Antibody Fv against a PepSY domain-containing protein

Target, a PepSY domain-containing protein: MKKLTALFAATAIALTAGLAQARDLGPDEALKLRDAGTIKSFEELNKNAIAKHPGSSVHDTELEEEYGRYIYQVELRDPQGVKWDLELDAATGAVLKDHQDD

Starting Fv: VH: EVQLVESGGGLVQPGGSLRLSCAASGFPVGLYHMNWVRQAPGKGLEWVGEIRNLFLGGTTHYAESVKGRFTISRDDSKNSLYLQMNSLKTEDTAVYYCARLDSVKDSNNRLLYGMDPWGQGTTVTVSS VL: DIVMTQTPLSLSVTPGQPASISCKSSQSLLGFRGGIRLNWVLQKPGQSPQRLIYEASNRASGVPDRFSGSGSGTDFTLKISRVEAEDVGVYYCMQIVDPTTFGQGTKLEIK

Co-folded model of the target and the binder:
Amino acid sequence: MKKLTALFAATAIALTAGLAQARDLGPDEALKLRDAGTIKSFEELNKNAIAKHPGSSVHDTELEEEYGRYIYQVELRDPQGVKWDLELDAATGAVLKDHQDD
Amino acid sequence: EVQLVESGGGLVQPGGSLRLSCAASGFPVGLYHMNWVRQAPGKGLEWVGEIRNLFLGGTTHYAESVKGRFTISRDDSKNSLYLQMNSLKTEDTAVYYCARLDSVKDSNNRLLYGMDPWGQGTTVTVSS
Amino acid sequence: DIVMTQTPLSLSVTPGQPASISCKSSQSLLGFRGGIRLNWVLQKPGQSPQRLIYEASNRASGVPDRFSGSGSGTDFTLKISRVEAEDVGVYYCMQIVDPTTFGQGTKLEIK
């Protein structure tokens, strides 16, 4: 990367994101990605999330695209009523973040 | 154009049963959380229950006043929502609406949620 | 369940004058990923409810800009800057954080 576009990169880095901005995907888009095999099934993604907090129920979900990656956002409620916010890599099913929501 | 049309209302005796239907057009019913809401004569809106979208496994939830007596179901092949009402009481007398929990993207590409559309309603009267 | 309390329950307004409706929730309506799960619906005489405001402050398509919603947390307000005859009906706040619940409704009439 020799081009010293470093100067322009600093300006464009207000846009280091460079390519695609984060966006939520609606239900029709999410379904198309599952049917294409681009992401795991929602059943598998939800199961992977619940495994982090056994006995929890999935209260809410959203699918997000960020820089060409699909992030599955999950809110769990455990049996004590505690809320957990998780992020999963929708393509692999791996848990990326697990945070207790106050 | 998205639309919801309820049917199946009528007069029924206390202790009886009735099944309401909600036919959806313009969108796949399984992609959204779907709701039943009722309005007793001269009263306000009361949530009855929901069936969640397929991403949440189609789970159902009910108001305490109807739990154990009412059952919500969905038939994706007919694009329809149903409310099975058992052990009806006079206080169940109402206009019953179905409504979709819609999602709308804002200018930041975030999903915002609102209840739209609503059906025209179907009237259930529980009287001896 | 989250209790939604509207005030006033009835409002009589001279055309052209402002109107304000309060809605208070028994707990925060901050939703998943920061949304505000408060909606306003209008039921005109003889009609089904219709979406008016979603996520506290966003006007639904076709809603005139004289309607505005505001608030966060537990305190919410719907304002009509200049009431018109077509605004008559019952206004409900509703929340969608937990099982949906509605306020009691505010009947708006023209004086």

Binder residues carry the prefix H: or L: for the heavy or light chain, and target residues have none. Numbering runs sequentially along each chain, not by an antibody scheme. Every structure and outcome here is a computed view of the interface, and none is measured.

The site spans a loop (A22 to G26), a largely nonpolar helical patch (P27, A30, L31, F42) and strands rich in acids (D60, E62, E64, E75). At the start, H:L31, H:Y32 and H:F55 rest on the helical patch, and CDR-H3 follows the loop. H:R52, CDR-L1 and CDR-L3 meet the strands. Each round is made from, and compared with, the best design so far, called the working design.

1. Replacing R to K at position H:52, R to Y at H:110, L to V at H:111 and D to Y at L:98 leaves a far weaker predicted binder. In the working design, H:R52 hydrogen-bonds to the backbone of V58 and H59, and H:R110 grazes D24. H:L111 lies against D24 and G26, and L:D98 forms a salt bridge with R77. The variant cannot be placed reliably, so no single replacement can be blamed.

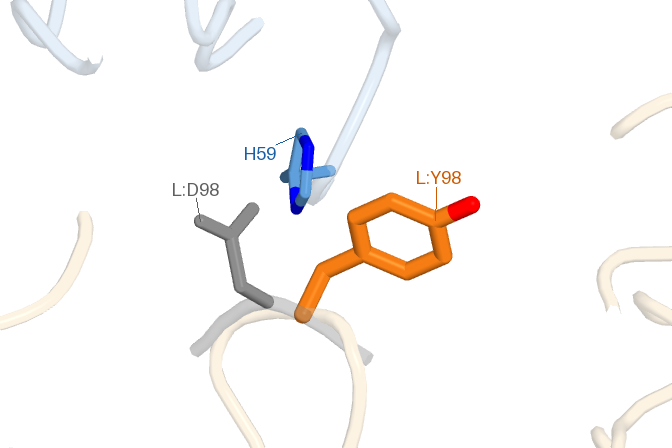
D to Y at L:98 near H59, with the earlier binder overlaid on the new pose, the old side chain gray, the new one orange and the target blue. Each close-up shows one of several predicted models, with close polar atoms joined by dashes; only those that persist from model to model count as bonds in the text.

2. R to Y at position H:52, F to L at H:55, R to Y at H:110 and F to L at L:32, checked in silico, look like a large downgrade. H:F55 normally covers P27, A30 and F42, while L:F32 lies across D60 to E62 and Q73 to E75. Leucine stays hydrophobic but lacks the broad, flat ring. That may matter, although the replacements come together and the new pose is uncertain.

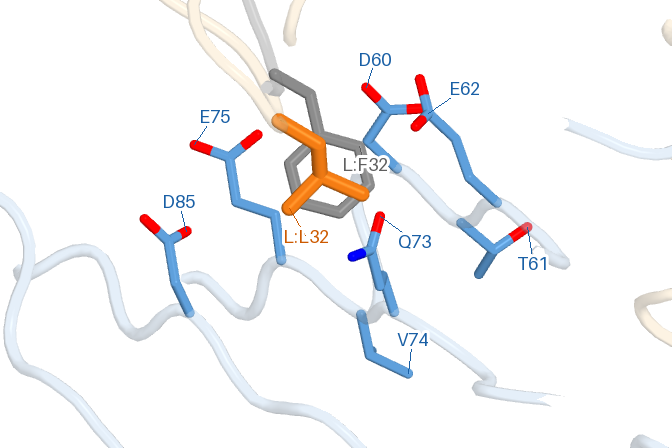
F to L at L:32, with target D60 to E62, Q73 to E75 and D85.

3. In the variant with R to Y at position L:33, the predicted interaction is greatly weakened. The arginine forms salt bridges with D24, E62 and E64 and leans on Q73, whereas the tyrosine variant has no dependable pose. This replacement stands alone, and the likely explanation is that the clustered acids need a positive partner, which a neutral phenol cannot supply.

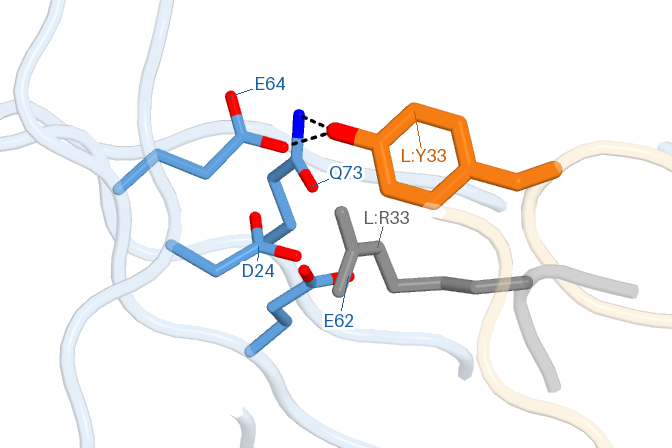
R to Y at L:33, with target D24, E62, E64 and Q73.

4. Predicted binding after F to T at position L:32 is far weaker. The ring that spans D60 to E62 and Q73 to E75 is gone, and the binder's placement becomes uncertain. Even acidic strands offer backbone and side-chain carbons to pack against, and threonine is probably too small to cover them.

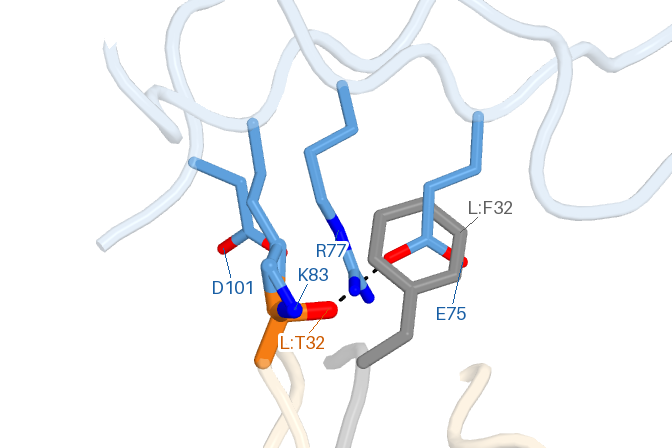
F to T at L:32, with the earlier binder overlaid on the new pose near E75, R77, K83 and D101.

5. H to N at position H:33 leaves a much stronger predicted binder. Neither residue at this CDR-H1 position keeps a steady contact with the target, and elsewhere H:L56 loses its packing against V58. The contacts do not explain the gain, though an indirect effect on the neighboring loops is possible. H:N33 enters the working design.

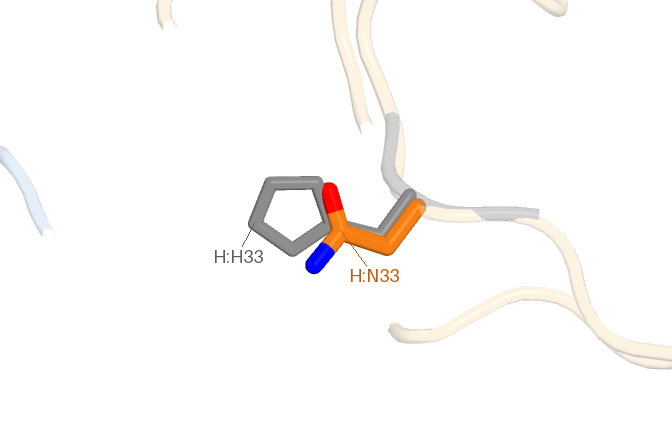
H to N at H:33, with no target residue close enough to draw.

6. S to E at position H:103, K to R at H:105, N to G at H:108 and L to H at H:112 compute as a large downgrade. H:E103 packs against P27, which serine only brushes. H:R105 keeps the lysine's salt bridge with E29, its hydrogen bond to the D24 backbone and its closeness to the like-charged R23. H:G108 gives up a faint contact with A22, H:112 has no lasting contact either way, and H:L111 gains packing on L25. These small changes do not account for so large a drop.

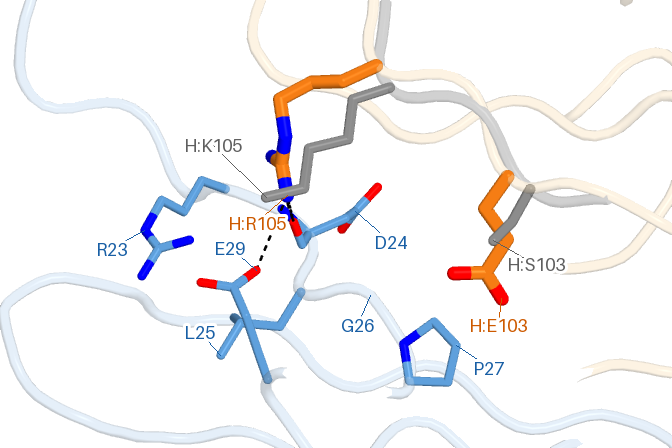
K to R at H:105 and S to E at H:103, with target R23 to P27 and E29.

7. In the variant with R to K at position H:52, L to A at H:56, K to R at H:105 and G to R at L:35, the modelled interaction is strengthened. H:K52 preserves the hydrogen bond to the H59 backbone, H:R105 keeps the same partners, and H:A56 trades packing on D60 and T61 for slight contact with V58 and T61. Where glycine has no steady partner, L:R35 forms salt bridges with D24 and E62, and nearby L:R37 now pairs with D60. Added positive charge facing these acids is a plausible cause, though it is not isolated. All four replacements are carried forward.

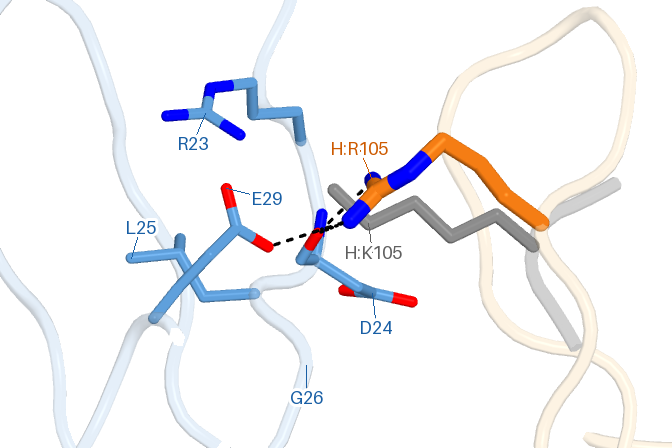
K to R at H:105, with target R23 to G26 and E29.

8. Predicted binding after L to I at position H:54 is about the same. Leucine skims target L31 and F42, and isoleucine skims only L31. A residue at the rim of the helical patch apparently tolerates this change in branching. The working design keeps leucine.

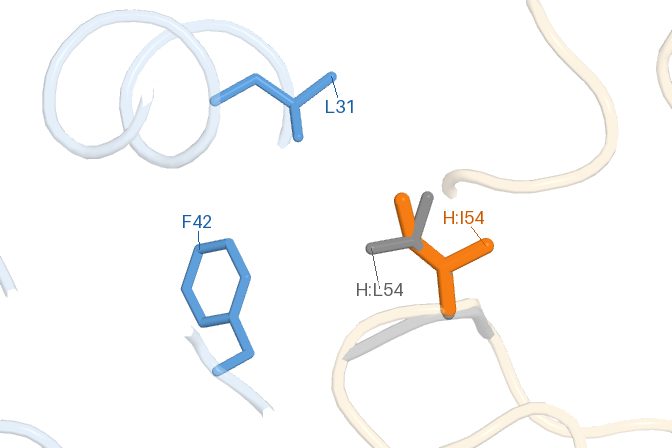
L to I at H:54, with target L31 and F42.

9. Y to V at position H:32, N to P at H:109, R to A at L:37 and D to Q at L:98 leave a far weaker predicted binder. H:32 loses P27, and L:37 loses its salt bridge with D60. H:109 loses its packing on R23 and its backbone hydrogen bond with D24, consistent with proline's constrained backbone and missing amide hydrogen. L:Q98 only grazes H59 and R77, where aspartate makes a hydrogen bond and a salt bridge, respectively. The pose shifts and H:R105 releases the D24 backbone. New contacts with V58, H59 and D60 apparently do not compensate.

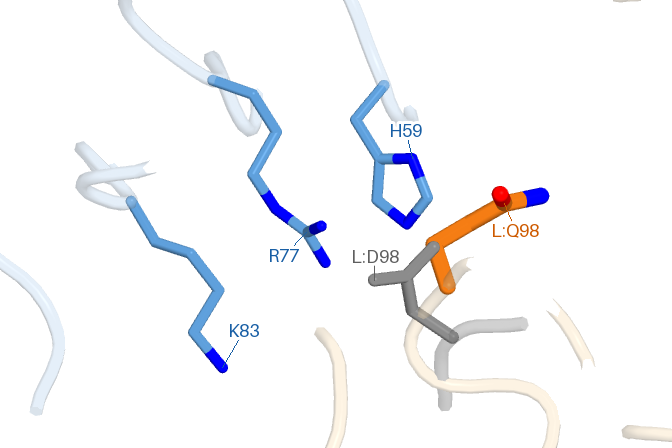
D to Q at L:98, with target H59, R77 and K83.

10. R to L at position H:105, R to L at H:110, R to G at L:35 and V to G at L:97, checked in silico, look like a severe downgrade. H:R110 and L:V97 make only glancing contacts in the working design, but H:R105 pairs with E29, and L:R35 with D24 and E62. The variant gives no trustworthy pose. Stripping positive charge from a binder facing an acidic site is a reasonable suspect.

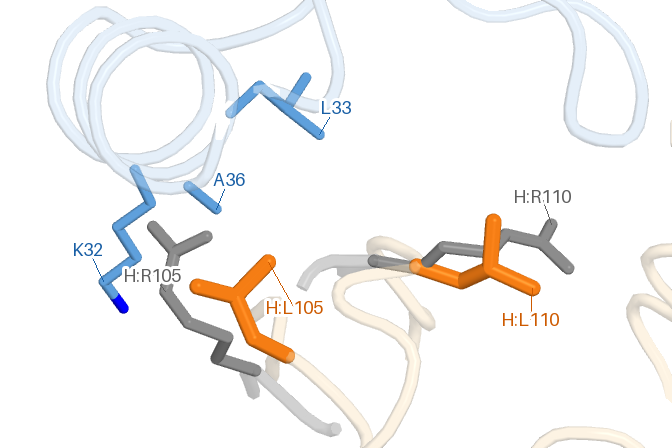
R to L at both H:105 and H:110, with the earlier binder overlaid on the new pose near K32, L33 and A36.

11. In the variant with K to R at position H:52, T to D at H:59, N to P at H:109 and F to L at L:32, the predicted interaction is much weakened. The new contacts cannot be read with confidence. Arginine at H:52 already reaches H59 in earlier designs, and H:T59 has no steady target contact. Suspicion therefore falls on disturbing the H:N109 backbone pairing with D24 and removing the L:F32 ring, though this round cannot separate the effects.

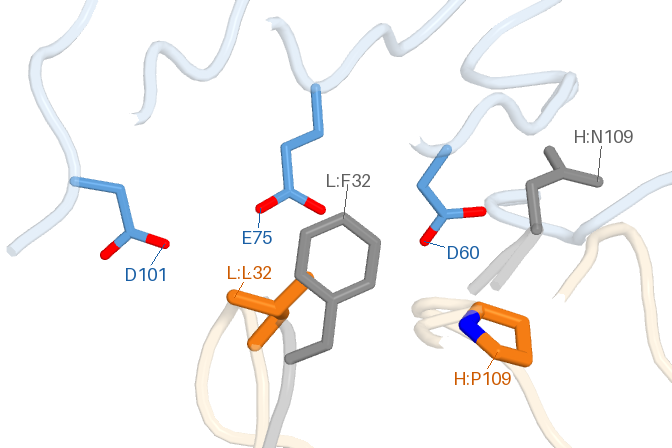
F to L at L:32 and N to P at H:109, with the earlier binder overlaid on the new pose near D60, E75 and D101.

12. Computed binding after L to I at position H:31, K to F at H:52, F to N at H:55 and L to M at H:111 is far weaker. Beforehand, H:L31 and H:F55 cover the helical patch, H:K52 bonds to the H59 backbone and H:L111 holds D24. Afterward, no reliable pose emerges. Polar asparagine seems a poor match for the patch, and a phenyl side chain cannot donate the lysine's hydrogen bond, but neither replacement is tested alone.

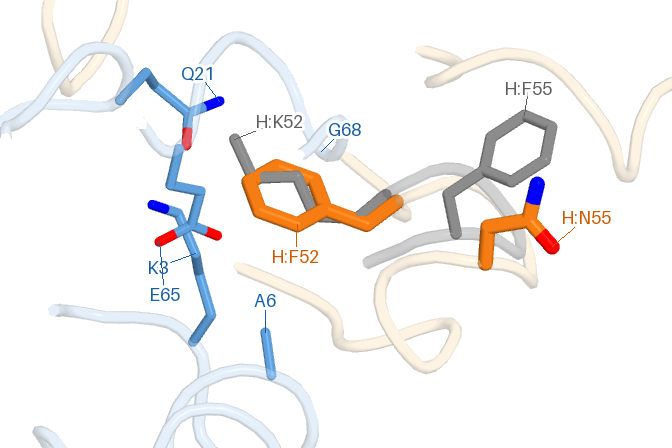
F to N at H:55 and K to F at H:52, with the earlier binder overlaid on the new pose near K3, A6, Q21, E65 and G68.

13. S to Y at position H:103, Y to R at H:113, L to M at L:38 and P to L at L:99 leave a stronger predicted binder. H:Y103 turns a faint touch on P27 into packing, a familiar pairing of aromatic ring and proline. H:R113 forms salt bridges with D60 and E62, where tyrosine simply rests on E62. Neither light-chain position has a steady target contact before or after. L:R37 takes over the E62 salt bridge from L:R35, and L:D98 stops packing on H59. The CDR-H3 replacements offer the likeliest explanation, without proof, and all four join the working design.

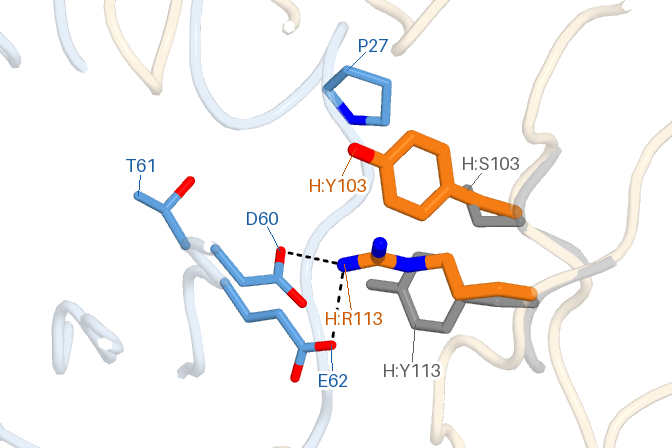
Y to R at H:113 and S to Y at H:103, with target P27, D60, T61 and E62.

14. K to D at position H:52, checked in silico, looks like a downgrade. Lysine hydrogen-bonds to the H59 backbone, while aspartate makes no lasting contact. Since arginine also makes this bond, the position appears to favor a long, positive donor. A negative charge may also be unwelcome near the acidic strands. Lysine stays.

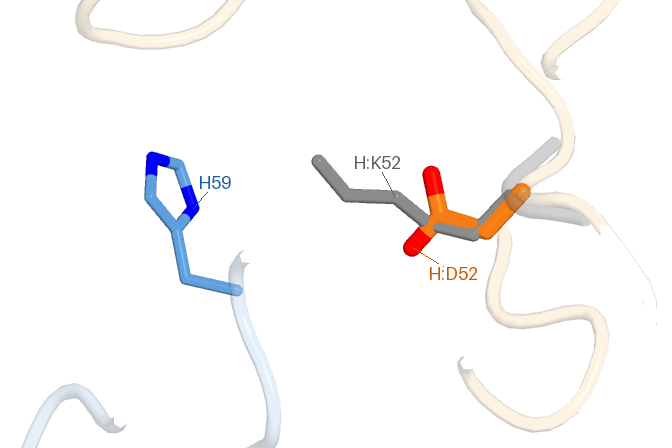
K to D at H:52, with target H59.

15. In the variant with P to L at position H:28, R to K at H:105, N to D at H:108 and R to K at H:113, the modelled interaction is weakened. H:28 still has no steady contact, H:108 remains marginal near A22, and H:K113 keeps the salt bridges with D60 and E62. H:K105 holds the D24 backbone but loses E29. That loss may contribute, yet lysine reaches E29 in the starting design, so it seems to depend on context. None of these replacements is kept.

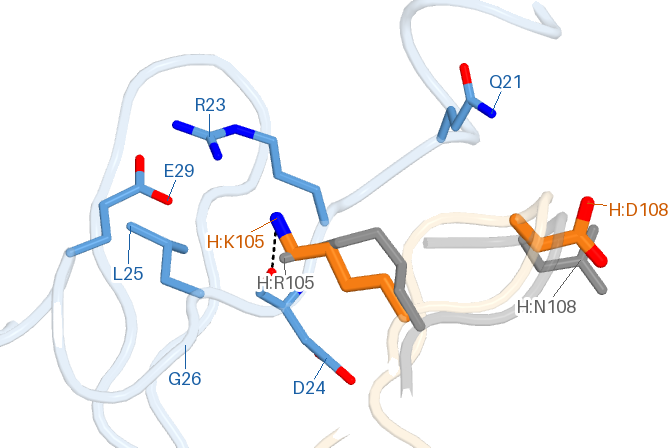
R to K at H:105 and N to D at H:108, with target Q21, R23 to G26 and E29.

The best design overall is the working design from round 13, which combines the replacements of rounds 5, 7 and 13. It is predicted to bind far better than the start, and its interface is modelled with confidence.

Final Fv: VH: EVQLVESGGGLVQPGGSLRLSCAASGFPVGLYNMNWVRQAPGKGLEWVGEIKNLFAGGTTHYAESVKGRFTISRDDSKNSLYLQMNSLKTEDTAVYYCARLDYVRDSNNRLLRGMDPWGQGTTVTVSS VL: DIVMTQTPLSLSVTPGQPASISCKSSQSLLGFRGRIRMNWVLQKPGQSPQRLIYEASNRASGVPDRFSGSGSGTDFTLKISRVEAEDVGVYYCMQIVDLTTFGQGTKLEIK

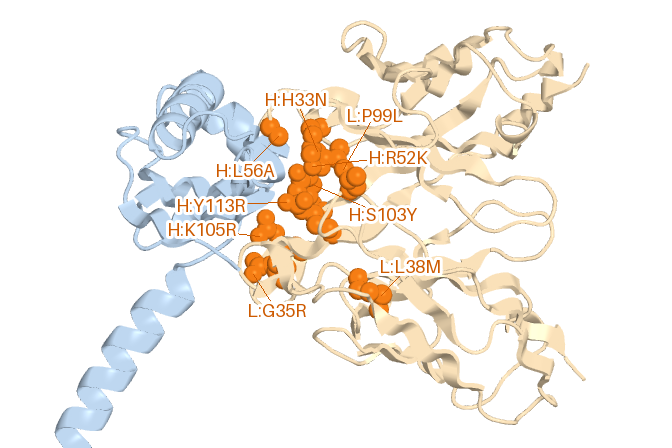
The whole final complex, with the target pale blue, the binder pale orange and the side chains that differ from the start as orange spheres.

The predictions favor a binder that meets this target's acids with positive side chains. The clearest case is arginine at L:33, facing D24, E62 and E64. Arginines at L:35, L:37 and H:113 extend that network over D24, D60 and E62, although their support comes from grouped replacements. A basic residue at H:105 suits E29, and aspartate at L:98 complements R77.

They also favor broad packing surfaces, above all phenylalanine at L:32 across the strands, along with H:F55, H:L31, H:Y32 and H:Y103 on the helical patch around P27. Lysine or arginine at H:52 reaches the H59 backbone, while the backbones of H:N109 and H:L111 hold D24. Asparagine is strongly preferred to histidine at H:33, for reasons the contacts do not reveal.

The predictions argue against shrinking L:F32, neutralizing L:R33 or placing an acid at H:52. Less directly, they also disfavor proline at H:109, losing the ring at H:55 and removing the charge at L:98.